Designing a nanobody against an HTH LytTR-type domain

The surface covered by the binder lies toward the C-terminal end of the target, an HTH LytTR-type domain-containing protein from Salinivirgaceae. It combines helix, strand and loop, and offers a patch of hydrophobic side chains bordered by acidic ones.

Target sequence: MAKDNKLGSLKMRCEYNQISVPFETIMYIESNKEYVTVHTPREKIVCNTPLRLLLYELPQNLFIQTHRNYVVAISQIEALEPSRITLINKEKVPLSKSFRKPLIDTLMEMGVIDRGF

Starting nanobody: QVQLVESGGGSVQAGGSLRLSCAASGSISSFNAMAWFRQAPGKGREGVAVIGSTTRYRDAVKGRFTISQDNAKNTLYLQMNSLKPEDTAMYYCAAISSPPGGLLQLYKKNYDYWGQGTQVTVSS

Residues are numbered sequentially along each chain, without an antibody numbering scheme. All structures and binding effects described here are computed, and none has been measured.

At the start, the nanobody's CDR2 loop makes polar contacts with target Glu78 and Asp114, while CDR3 lies across target Ile74, Ile77, Leu80, Val112 and Ile113. Each step makes one or two swaps in the template, meaning the best design so far, and is judged against it.

Step 1. Binder Ser53, in CDR2, hydrogen-bonds to target Glu78. What happens on changing serine 53 to tyrosine? Prediction: The modelled interaction gets much weaker, and no reliable binding arrangement emerges. Tyrosine keeps a hydroxyl but carries it on a long, rigid ring, which probably does not fit where serine sits. The template stays.

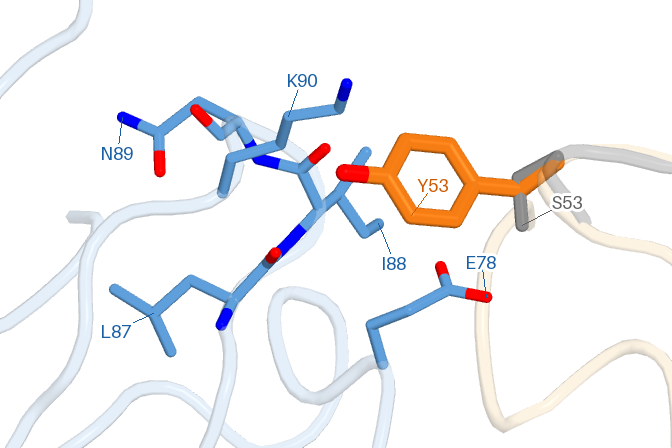
Serine 53 to tyrosine, overlaid on the template's pose near target Glu78 and Ile88, with the old side chain gray, the new one orange and target residues blue. Only one of the repeated predictions is pictured each time, with dashes for its possible hydrogen bonds; the text follows the consensus of the predictions, so the two can differ.

Step 2. In CDR3, Leu103 makes a backbone-to-backbone hydrogen bond with target Ile77 and rests against Ile77, Leu80 and Ile113. Its neighbour Leu104 touches target Ile74, Ser75 and Val112. How does the binder respond to leucine 103 to tryptophan plus leucine 104 to isoleucine? Prediction: The pair underperforms badly in silico, with no dependable pose, and is dropped. Tryptophan may be too large for the patch, though the two effects cannot be separated.

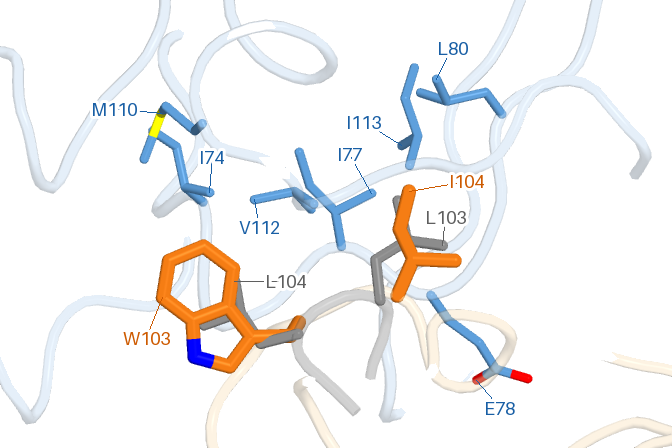
Leucine 103 to tryptophan and leucine 104 to isoleucine, with target Ile74, Ile77, Leu80 and Ile113.

Step 3. CDR3 residues Ser97 and Asn110 make no lasting contact with the target. What follows from serine 97 to threonine together with asparagine 110 to serine? Prediction: This is predicted to boost binding, and both swaps enter the template. Neither new residue engages the target, and binder Thr54 stops packing against Glu78 while keeping its hydrogen bond. The contacts do not explain the gain, which may come from loop shape.

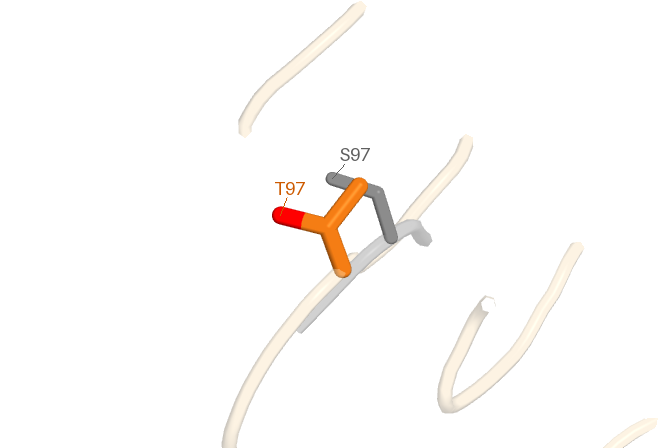
Serine 97 to threonine, with no target residue near enough to be shown.

Step 4. Binder Leu103 now nestles among target Ile77, Leu80, Val112 and Ile113, with its backbone still bonded to Ile77. What is the effect of leucine 103 to asparagine? Prediction: The swap is predicted to diminish binding sharply, leaves the pose uncertain and is discarded. Asparagine is close to leucine in size, so the likely trouble is a polar amide among hydrocarbon side chains that cannot hydrogen-bond to it.

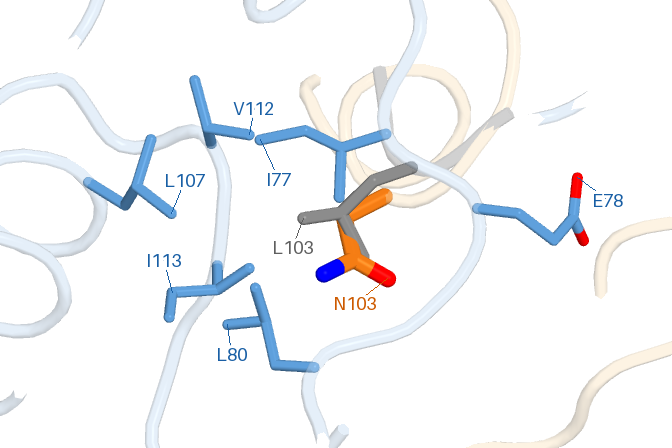
Leucine 103 to asparagine, overlaid on the template's pose among target Ile77, Leu80, Val112 and Ile113.

Step 5. Binder Leu104 lies against target Ile74, Ser75 and Val112. How does leucine 104 to tyrosine compare? Prediction: The modelled interaction gets weaker, so leucine stays. Tyrosine reaches the same three residues and binder Leu103 gains contact with target Glu78, but Glu78 loses its hydrogen bond from Ser53 and its salt bridge with Arg56. The larger ring may nudge the binder enough to disturb CDR2.

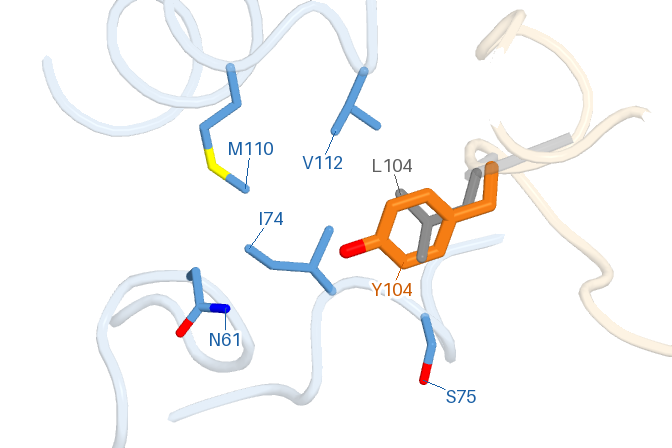
Leucine 104 to tyrosine, beside target Ile74, Ser75 and Val112.

Step 6. Gly102, in CDR3, only grazes target Ile77, Glu78 and Ile88. What does glycine 102 to asparagine do? Prediction: It underperforms by a wide margin in silico, with no trustworthy pose, and glycine is retained. There may be no room for a side chain here, or the loop may need backbone angles that glycine adopts most easily.

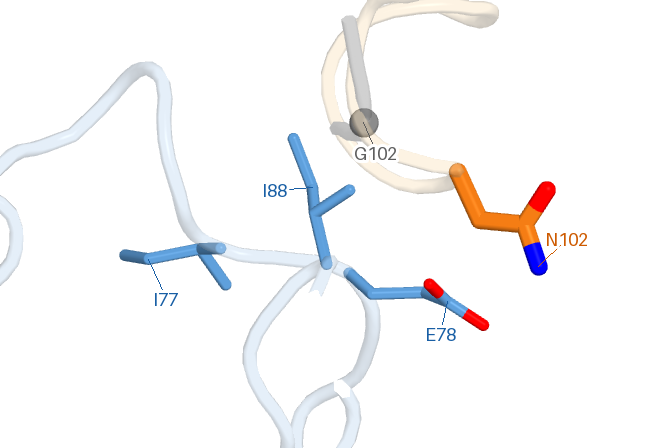
Glycine 102 to asparagine, near target Ile77, Glu78 and Ile88.

Step 7. Arg58, in CDR2, forms a salt bridge with target Asp114 and leans on Gly116 and Phe117. What comes of arginine 58 to asparagine? Prediction: The modelled interaction gets far weaker and the binder finds no convincing placement. Short, neutral asparagine presumably lacks the reach and charge to pair with Asp114. Arginine remains.

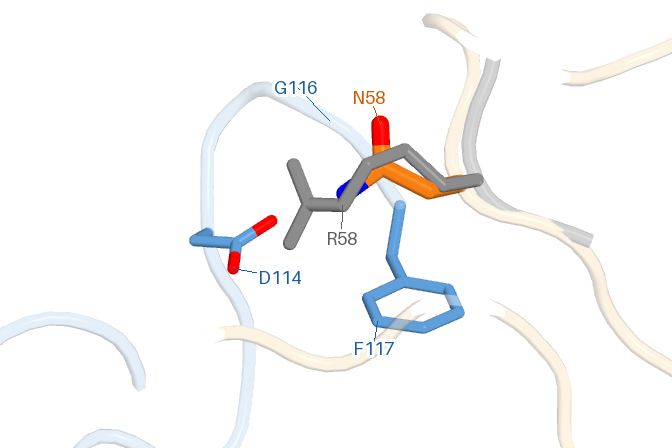
Arginine 58 to asparagine, with target Asp114, Gly116 and Phe117.

Step 8. Neither Pro99 nor Pro100 in CDR3 touches the target consistently. What happens with proline 99 to serine and proline 100 to valine? Prediction: The pair outperforms the template in silico and is carried forward. The new residues also make no lasting target contact, and binder Ser53 loses its hydrogen bond to Glu78, so the contacts offer no explanation. Removing two rigid prolines may let the loop settle better, but neither swap can be credited alone.

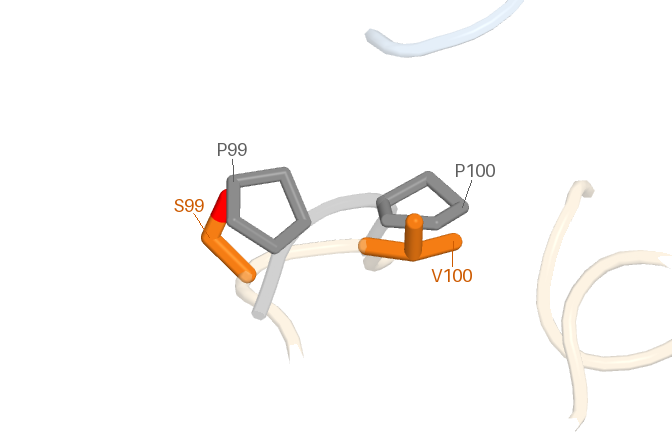
Proline 99 to serine and proline 100 to valine, with no target residue close enough to appear.

Step 9. Binder Leu103 holds its backbone bond to target Ile77 and contacts Ile77, Leu80 and Ile113. How does leucine 103 to tyrosine fare? Prediction: A large loss of binding is predicted, with no well-defined pose, and the template is unchanged. Taken with step 4, this suggests that the site selects for both shape and nonpolar character, since tyrosine is bulkier and brings a hydroxyl.

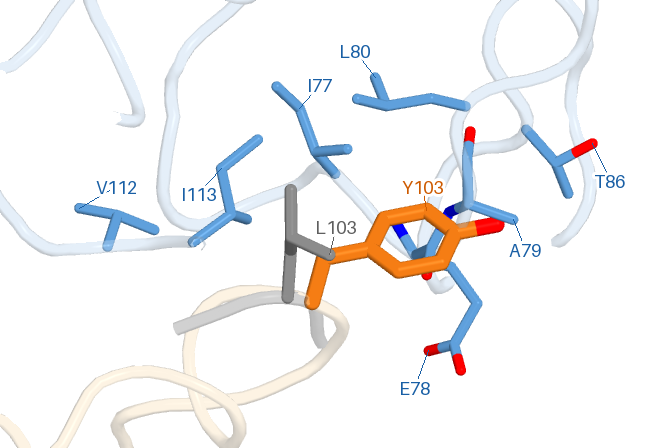
Leucine 103 to tyrosine, overlaid on the template's pose near target Ile77, Leu80 and Ile113.

Step 10. Leu103 has those same contacts, and Leu106, also in CDR3, rests on target Phe117. What results from leucine 103 to glutamate with leucine 106 to arginine? Prediction: The variant underperforms severely in silico, gives no reliable complex and is set aside. Both swaps put a charge against nonpolar surface, which is probably costly because charged groups must shed water. Their separate shares are unknown.

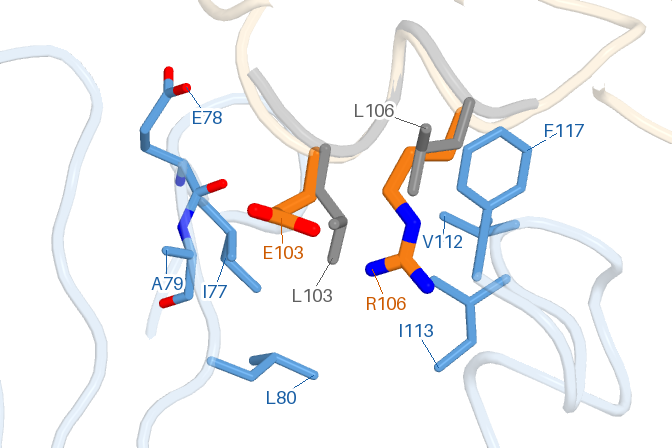
Leucine 103 to glutamate and leucine 106 to arginine, overlaid on the template's pose with target Ile77, Leu80, Ile113 and Phe117.

Step 11. Thr54, in CDR2, hydrogen-bonds to target Glu78. What is the effect of threonine 54 to isoleucine? Prediction: The swap is predicted to diminish binding greatly and is not kept. Isoleucine touches Glu78 but has no hydroxyl to offer it. The salt bridge from binder Arg56 to Glu78 and the contact of Leu103 with target Leu80 disappear, although binder Val50 picks up Phe117. A greasy group beside the carboxylate probably unsettles the surrounding polar contacts.

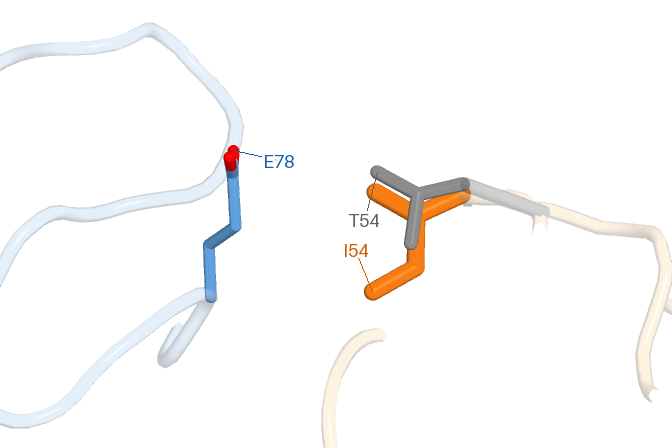
Threonine 54 to isoleucine beside target Glu78, with the old binder laid onto the new pose.

Step 12. Gly101, in CDR3, just brushes target Ser75 and Ile88. What does glycine 101 to glutamate bring? Prediction: The modelled interaction gets much stronger, and this design becomes the template. Glu101 packs against Ile88 and the binder shifts. Binder Arg58 leaves Gly116 and Phe117 and gains hydrogen bonds to the backbone of target Gly111 and Ile113. These gains seem to outweigh the loss of Thr54's bond to Glu78 and the approach of binder Glu46 to the like-charged Asp114. Glu101 forms no salt bridge, so packing and repositioning are likelier causes than its charge.

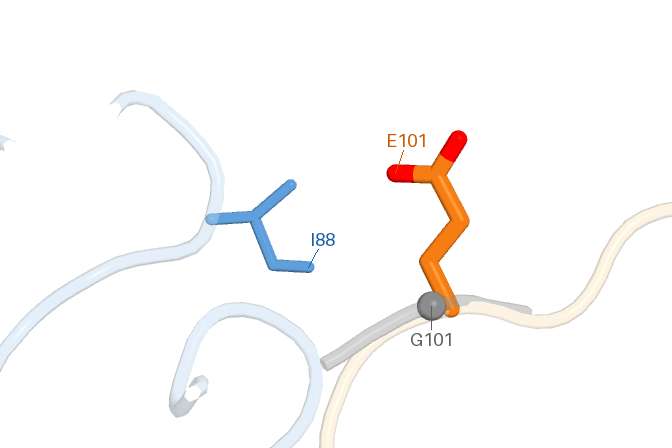
Glycine 101 to glutamate, next to target Ile88.

Step 13. Arg56, in CDR2, holds target Glu78 through a salt bridge and a hydrogen bond to its backbone. How does arginine 56 to glycine perform? Prediction: It falls far below the template in silico, with no settled pose, so arginine stays. Glycine removes the charged side chain and loosens the loop, likely costing the binder its main remaining grip on Glu78.

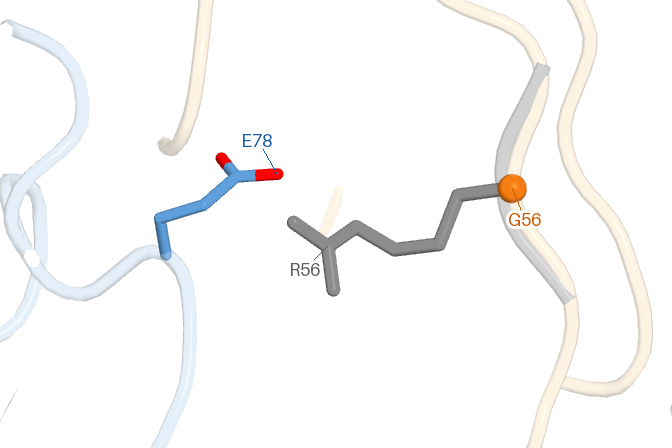
Arginine 56 to glycine, overlaid on the template's pose at target Glu78.

Step 14. Binder Leu103 now contacts target Ile77, Val112 and Ile113 and keeps its backbone bond, while Leu104 touches Ser75. What follows from leucine 103 to phenylalanine plus leucine 104 to isoleucine? Prediction: The modelled interaction gets much weaker, and both swaps are rejected. The binder moves, Phe103 loses the backbone bond and only skims target Ile113, and binder Ile104 has no stable contact. Both residues are still hydrophobic, which points to a poor fit in shape by one or both.

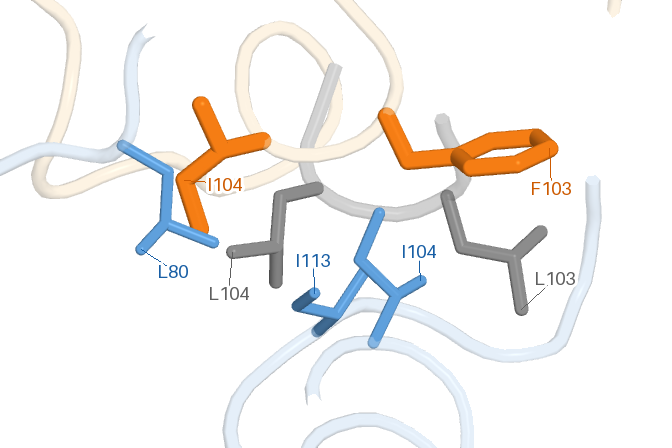
Leucine 103 to phenylalanine and leucine 104 to isoleucine near the target's Leu80, Ile104 and Ile113, with the old binder laid onto the new pose.

Step 15. Binder Arg58 lies against target Asp114, forms a salt bridge with it, and bonds to the backbone of Gly111 and Ile113. What happens with arginine 58 to methionine? Prediction: This is predicted to diminish binding heavily and is not adopted. Methionine makes no persistent target contact. It is long and flexible, so together with step 7 the result suggests that arginine's charged, hydrogen-bonding tip is what counts.

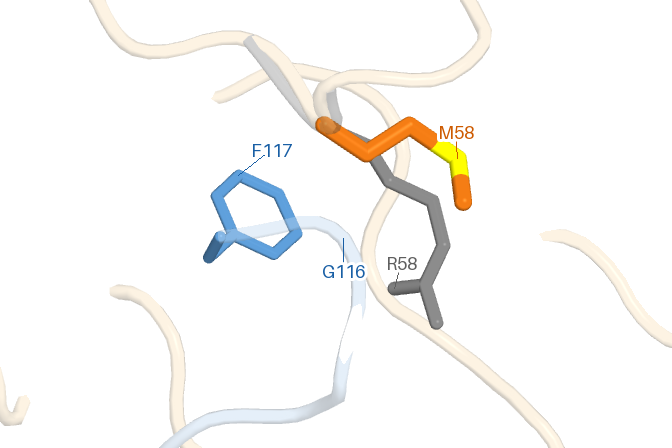
Arginine 58 to methionine near target Gly116 and Phe117, with the old binder laid onto the new pose.

Step 16. Binder Gly102 still makes only faint contact with target Ile77, Glu78 and Ile88. How does glycine 102 to valine compare? Prediction: It underperforms greatly in silico, no credible pose is found, and glycine stays. Polar asparagine and nonpolar valine both fare poorly, which implicates space or backbone geometry more than polarity.

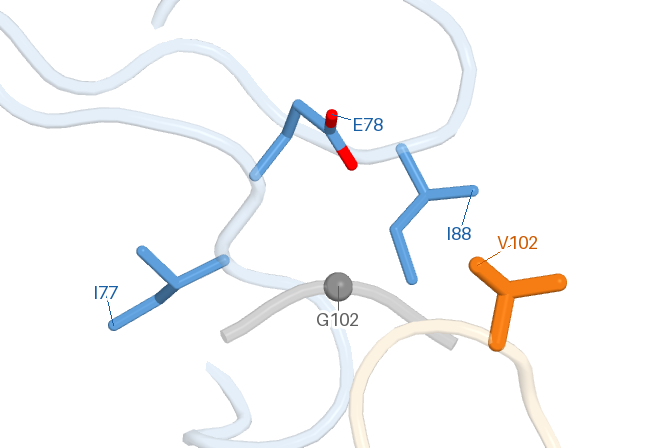
Glycine 102 to valine, overlaid on the template's pose near target Ile77, Glu78 and Ile88.

The best design is the one from step 12, which far outperforms the start in silico and has a confidently predicted interface. It carries serine 97 to threonine, proline 99 to serine, proline 100 to valine, glycine 101 to glutamate and asparagine 110 to serine.

Final nanobody: QVQLVESGGGSVQAGGSLRLSCAASGSISSFNAMAWFRQAPGKGREGVAVIGSTTRYRDAVKGRFTISQDNAKNTLYLQMNSLKPEDTAMYYCAAITSSVEGLLQLYKKSYDYWGQGTQVTVSS

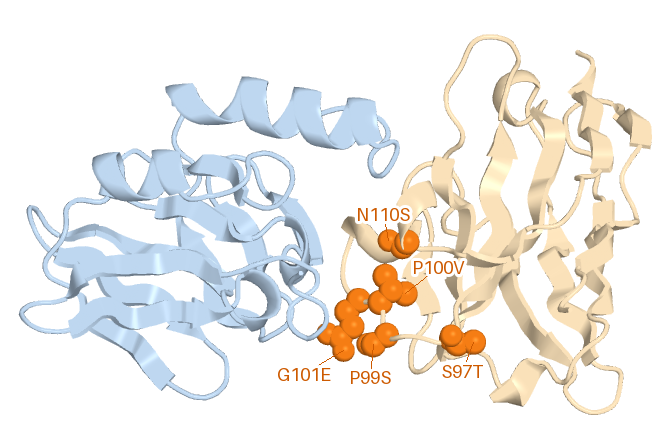
The whole final complex, with the target pale blue, the binder pale orange and side chains that differ from the start as orange spheres.

For this target, the predictions favor a hydrophobic centre flanked by two arginines. Binder Arg56 pairs with target Glu78, and Arg58 pairs with Asp114 while bonding to the nearby backbone. Between them, position 103 suits leucine, which fits against target Ile77, Val112 and Ile113 and bonds through its backbone to Ile77. Leu104 covers target Ser75, while Leu106 and Tyr107 add nonpolar contact at Val112, although neither of those two is tested alone. Glycine is preferred at 102, and glutamate at 101, where it reaches target Ile88.

The predictions argue against neutral replacements for either arginine, polar or aromatic residues at 103, a side chain at 102, tyrosine at 53 or 104, and isoleucine at 54. The predicted gains all come from CDR3 positions that initially touch the target little or not at all, so the favored approach is to preserve the anchors and vary the loop around them.